The target is the head-tail joining protein from Alphaproteobacteria.

Target sequence: MSAFSRAVDAAFRNVDIASDAIYQVGGAGLQTNVRVILSSPDRVAQFSSGRFVVDSVGLEVRVADAPELAVDDMFIIGTDTYVVIGAPERDSQRLVWSAEVKLAV

Starting minibinder: SFDFSAMSDDDLIEALVEIIKALRKDGFTVSEVMMMLYRYAQDEDFDPERDLGLSNVDSPAMRELVELAREFRRRRRRQ

The two are predicted to dock like this:
Amino acid sequence: MSAFSRAVDAAFRNVDIASDAIYQVGGAGLQTNVRVILSSPDRVAQFSSGRFVVDSVGLEVRVADAPELAVDDMFIIGTDTYVVIGAPERDSQRLVWSAEVKLAV
Amino acid sequence: SFDFSAMSDDDLIEALVEIIKALRKDGFTVSEVMMMLYRYAQDEDFDPERDLGLSNVDSPAMRELVELAREFRRRRRRQ
């Protein structure tokens, strides 16, 4: 248990894996600084066997950093704003939210 | 050819971060890698293709993940 939690934290601290983001619940109001991991869309092509390129991407954030993560929440990464478009999945044993996001601007 | 049994806990975490980087290049998310690590550490018969529907699960980085998971399992049993 603690080794897995430490591993998750190490991954989110790593500059080659995770990025700084501003998290905003519902895209309005209070903003907090969090670490997030954007996923490559390349896996969608492997799942479908097709060449379909999905406009959305995967985003991961620690549950402790966004305990009520929901559709319409927003993450600002650099000059890009992403909006959560699908219901997030949480696995408390892994301590991480996984969400589908789409570039808003 | 890494001997995980000789590494400190901190060194194992650093090795896992490098394995995560390699697996992300193969299209796996951090959540997927951590889930596989957990499952391999719990069940030697775990098969990510059969049990989770994942593809591309036979790579050098994946073999390193399996060996690391076995080391985490061994250390947990000794505690």

None of these binders was made or assayed; all structures and binding effects are predictions.

The first variant combined Asp9Glu, in the binder's first helix, with Arg70Glu, in its fourth. Asp9 had only grazed target Arg6, and Arg70 had no lasting contact. The calculation favored the pair, which became the running best. Glu9 packed against target Ala3 and formed a salt bridge with Arg6, while Glu70 stayed unengaged, so glutamate's longer reach at position 9 probably mattered.

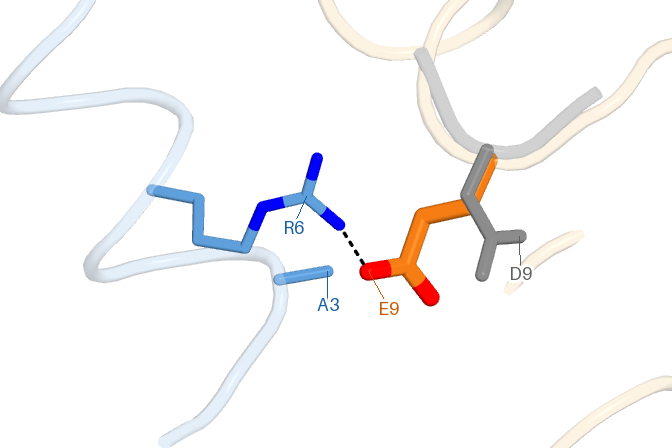
Asp9Glu, with the old side chain gray, the new one orange, and target Ala3 and Arg6 blue. Only one of the repeated predictions is pictured each time, with dashes for its possible hydrogen bonds; the text goes by what most predictions agree on, which may be fewer bonds.

Leu37Glu replaced a second-helix leucine that rested on target Phe4. Predicted binding was about the same, and leucine stayed. Glutamate hardly reached the ring, suggesting that this hydrophobic contact contributed little.

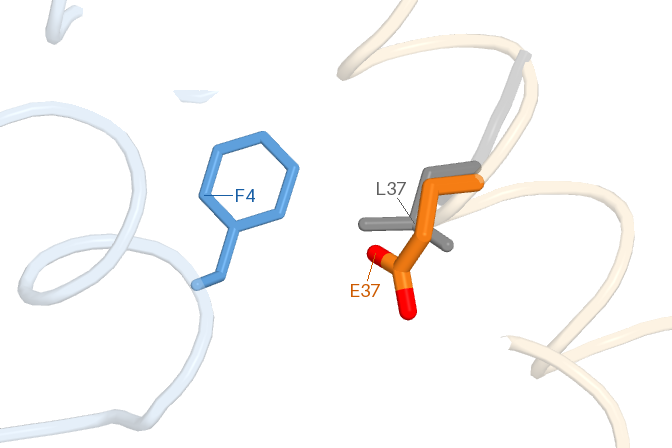
Leu37Glu beside target Phe4.

Glu32Phe changed a second-helix residue with no stable target contact in the running best. The calculation was indifferent, and Glu32 remained. The aromatic ring found no steady partner either.

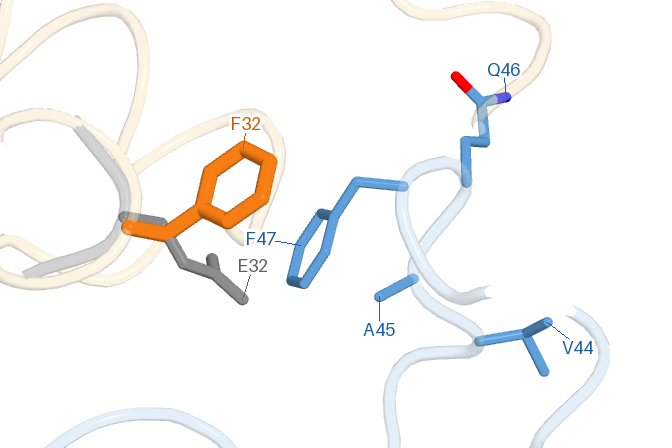
Glu32Phe near target Val44, Ala45, Gln46 and Phe47.

Val30Phe enlarged a second-helix residue that touched target Ile37 and hydrogen-bonded through its backbone to Glu60. It was predicted to bind better and was carried forward. The ring lay against target Ala11, Phe12, Ile37, Glu60 and Val96, apparently filling a largely hydrophobic hollow. Elsewhere, binder Arg24 and Tyr38 gained hydrogen bonds to the target's Ile17 backbone and Asp91 respectively, and binder Ala41 met target Phe4, although binder Met34 lost packing.

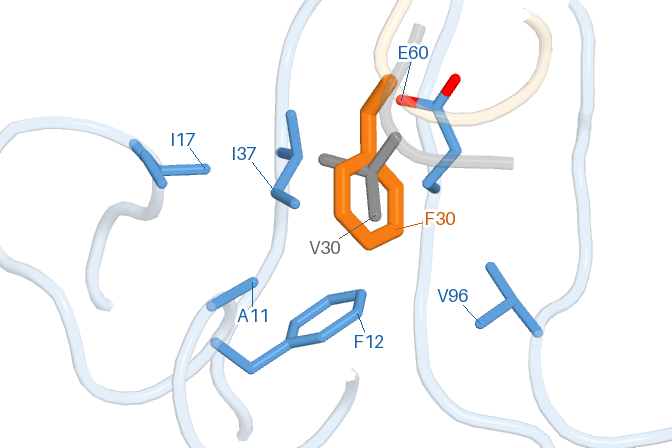
Val30Phe among target Ala11, Phe12, Ile37, Glu60 and Val96.

Val17Pro and Phe30Asn replaced that ring and a first-helix valine lying against target Ala10 and Asn14. The variant was strongly disfavored by the calculation. The binder shifted, with Pro17 only brushing the target and Asn30 contacting target Ile17 and Ile37. Proline may have strained the helix, and small, polar asparagine probably could not fill the hollow.

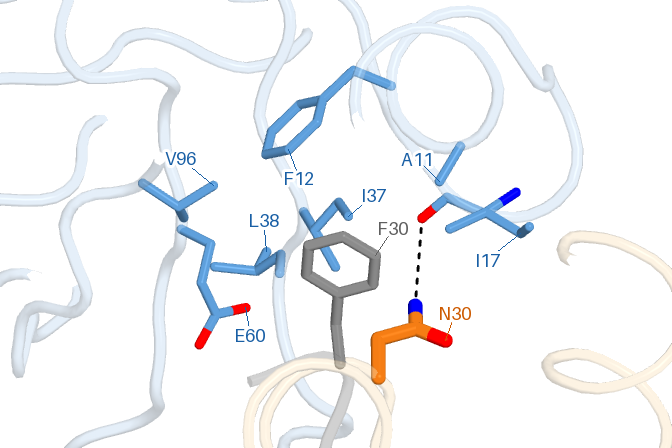
Phe30Asn with target Ala11, Phe12, Ile17 and Ile37.

Glu9Gln removed the charge that paired with target Arg6, while Phe72Tyr altered a fourth-helix ring touching target Ala3. Predicted binding hardly moved, and neither was kept. Gln9 still leaned on Arg6, and Tyr72 also reached target Phe4. Either the salt bridge was dispensable or the added contact offset its loss.

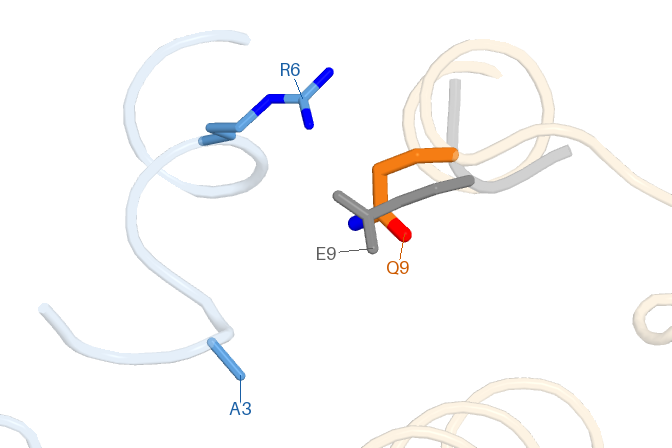
Glu9Gln beside target Ala3 and Arg6.

Ile13Gln, Arg24Tyr and Tyr38Ser came together. In the first helix, Ile13 had covered target Arg6 and Ala7, and Arg24 had hydrogen-bonded to the backbone of target Ile17 and Leu38. In the second, Tyr38 had lain against target Phe4, Asp91 and Gln93. This variant was predicted to bind far worse. Gln13 kept only Arg6, Ser38 only Phe4, and Tyr24 no steady partner, so the damage may have been shared.

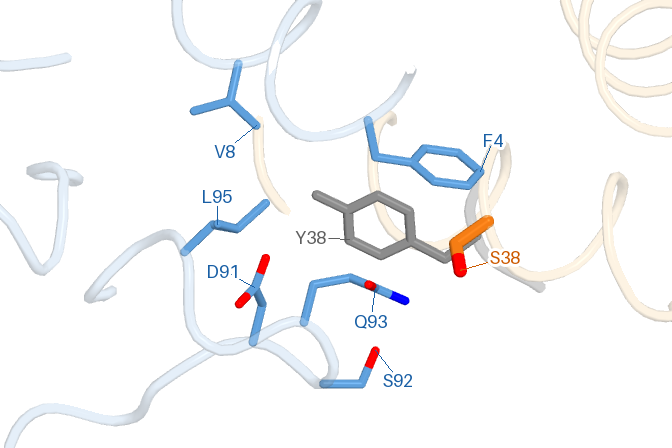
Tyr38Ser with target Phe4, Asp91 and Gln93.

Arg24Val and Phe30Lys replaced the arginine that held the target's backbone and the ring in its hollow. The calculation disfavored them heavily. In a shifted pose, Val24 made no lasting contact, and Lys30 hydrogen-bonded to the backbone of target Asp16 and Ile17. A charged amine likely suited the hollow poorly, and valine's side chain cannot donate hydrogen bonds.

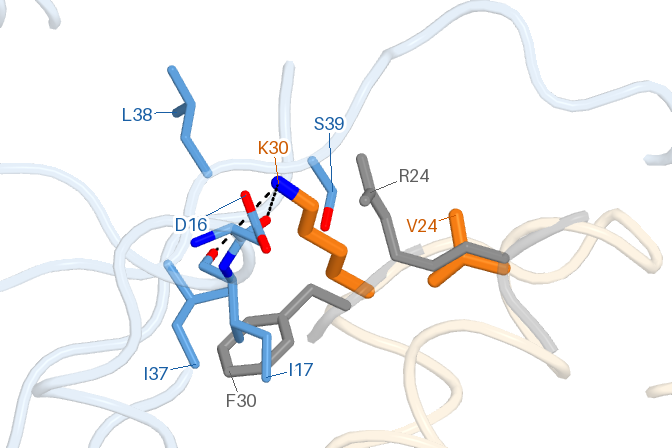
Phe30Lys and Arg24Val near target Asp16, Ile17, Ile37 and Leu38, with the old binder laid onto the new pose.

Glu9Asn and Tyr38Phe removed the salt bridge to target Arg6 and the hydroxyl bonded to target Asp91. The pair was predicted to bind worse. Asn9 lost steady contact, Phe38 kept the ring's packing, and binder Leu37 came off target Phe4. Any of these losses could have contributed.

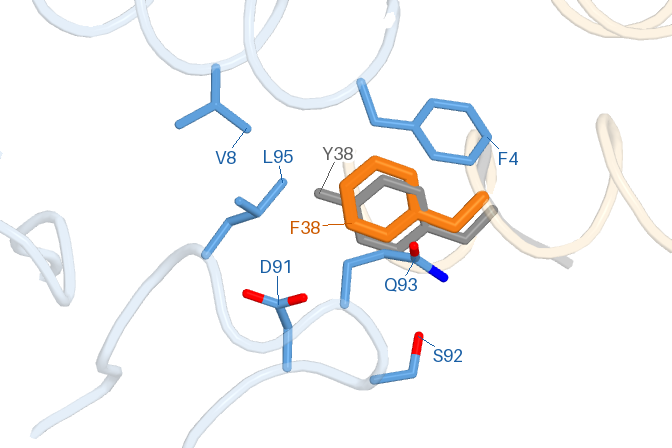
Tyr38Phe against target Phe4, Asp91 and Gln93.

Glu9Arg, Ile13Ser and Phe30Tyr changed two residues touching target Arg6, along with the ring in the hollow. The calculation showed no real preference, so the running best stood. Arg9 brought like charge near Arg6, Ser13 hydrogen-bonded to the target's Ala7 backbone, and Tyr30 retained target Phe12, Ile37 and Glu60. Keeping an aromatic ring probably helped. Binder Tyr38 lost its bond to target Asp91, suggesting that this bond was not essential.

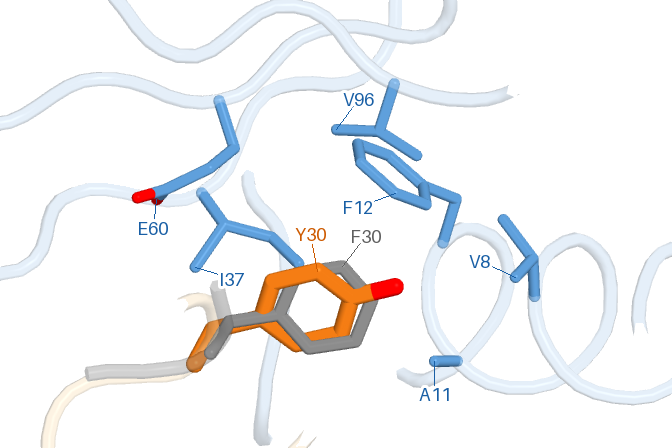
Phe30Tyr among target Phe12, Ile37 and Glu60.

Glu9Gln, Leu16Ile and Tyr38Asn replaced the partner of target Arg6, a first-helix leucine grazing target Ala7, and the ring on target Phe4. Predicted binding was worse. Gln9 hydrogen-bonded to Arg6 and Ile16 packed against Ala7. Asn38 touched Phe4 and bonded to target Gln93, but binder Leu37 and Ala41 lost Phe4. Since Glu9Gln had been tolerated earlier, the missing ring was a plausible cause, though Leu16Ile was not excluded.

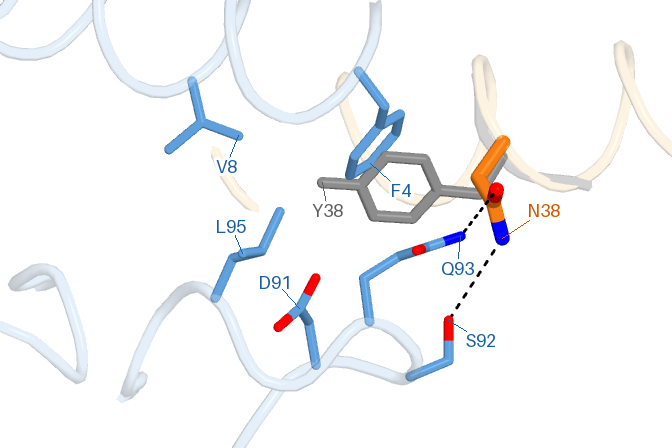
Tyr38Asn near target Phe4, Asp91 and Gln93.

Ser5Ala altered a binder loop residue with no lasting target contact. It left the prediction essentially unchanged and was not retained. Alanine likewise stayed out of the interface.

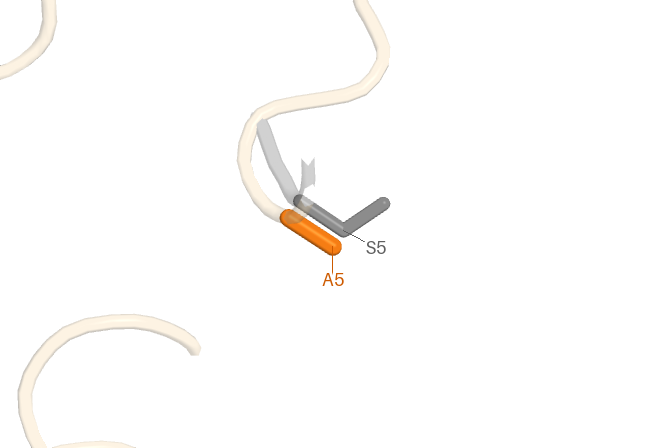
Ser5Ala, with no target residue close enough to draw.

Glu9Lys and Arg24Leu replaced the residues paired with target Arg6 and with the backbone of target Ile17 and Leu38. The calculation disfavored this variant. Lys9 sat against the like-charged Arg6, and Leu24 merely packed against Ile17. Because a positive residue at position 9 had been tolerated before, the lost backbone hydrogen bonds seemed the likelier cause.

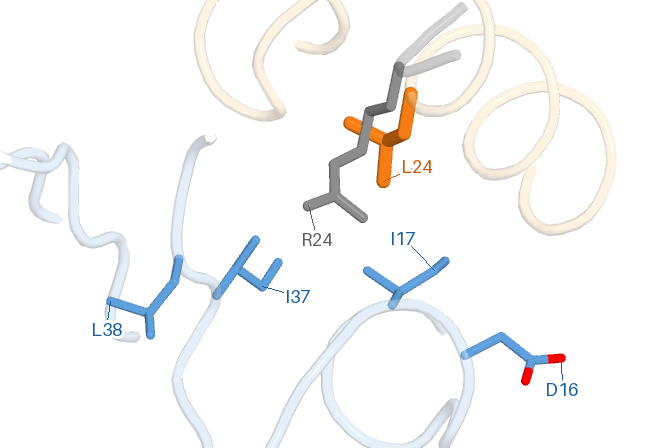
Arg24Leu beside target Ile17 and Leu38.

Phe4Tyr, Met35Glu and Arg76Lys changed binder residues in a loop, the second helix and the fourth helix, none in steady contact with the target. The variant was predicted to bind better and became the running best. Only Glu35 engaged, hydrogen-bonding to the backbone and side chain of target Ser92. A carboxylate accepts such bonds far more readily than methionine, which may explain the gain, although this replacement was not tried alone.

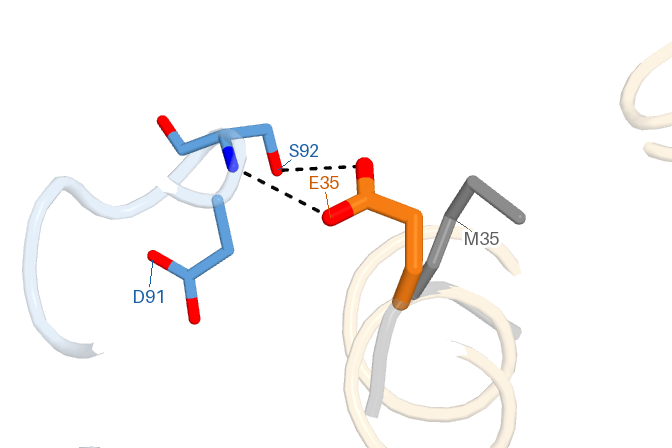
Met35Glu with target Asp91 and Ser92.

Arg24Trp and Glu35Arg replaced the hydrogen-bonding partners of target Ile17, Leu38 and Ser92. The pair was disfavored by the calculation. Trp24 kept the Leu38 bond and spread over target Ile17, Ile37 and Ser39 through Pro41, while Arg35 found no partner. Broader packing apparently did not make up for the lost interactions.

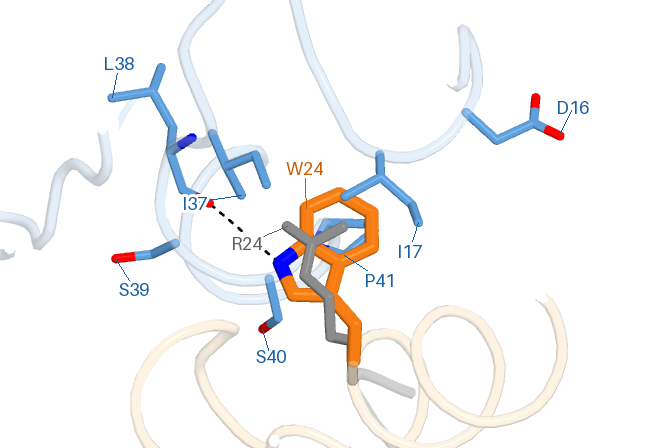
Arg24Trp with target Ile17 and Ile37 through Pro41.

Arg24Glu and Phe30Leu reversed the charge facing the target's Ile17 and Leu38 backbone and replaced the ring in the hollow. They were predicted to bind worse. Glu24 only skimmed the target, and Leu30 kept target Ala11, Phe12 and Ile37 but missed Val96. Glutamate's inability to donate hydrogen bonds and leucine's smaller size may both have counted.

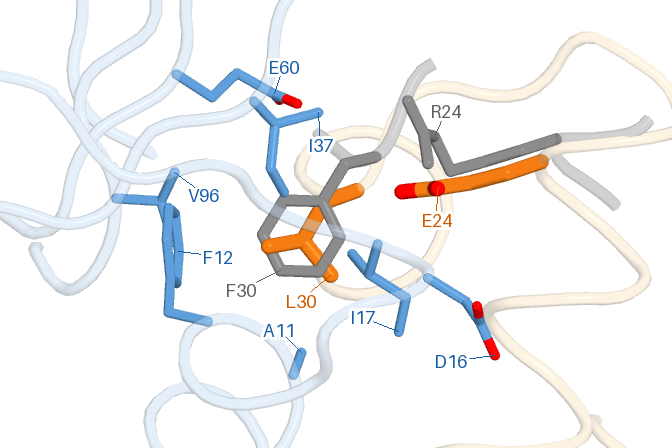
Phe30Leu and Arg24Glu among target Ala11, Phe12, Ile17, Ile37 and Val96.

The overall best carried Phe4Tyr, Asp9Glu, Val30Phe, Met35Glu, Arg70Glu and Arg76Lys, and was predicted to bind far better than the start, with a confidently modelled interface.

Final minibinder: SFDYSAMSEDDLIEALVEIIKALRKDGFTFSEVMEMLYRYAQDEDFDPERDLGLSNVDSPAMRELVELAEEFRRRKRRQ

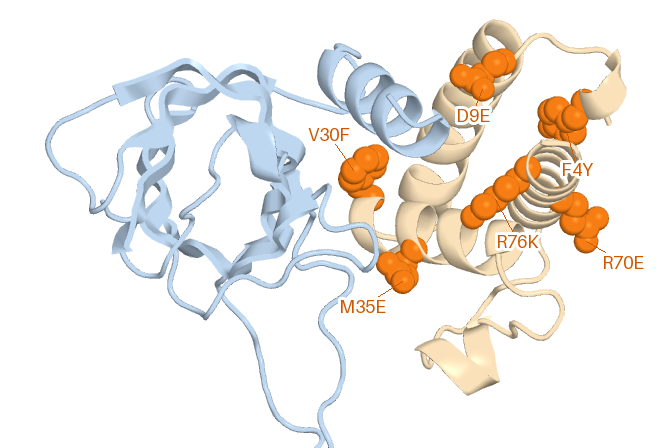
The final complex, with the target pale blue, the binder pale orange, and side chains that differ from the start as orange spheres.

The predictions favored an aromatic ring at binder position 30, in the hollow around target Phe12 and Ile37. Phenylalanine there was the only gain traced to a single replacement, and tyrosine appeared tolerable. Evidence from combined replacements favored arginine at binder position 24 to hydrogen-bond to the target's backbone, tyrosine at 38 against target Phe4 and Asp91, and glutamate at 35 for target Ser92. Binder position 9 was more forgiving, with glutamate pairing with target Arg6 and other long side chains also reaching it.

Variants fared worse in the calculation when they put asparagine, lysine or leucine at binder position 30, replaced Arg24 or Tyr38, reversed the charge at 35, or placed proline at 17 in the first helix. These looked best avoided, though each was tried only alongside other replacements.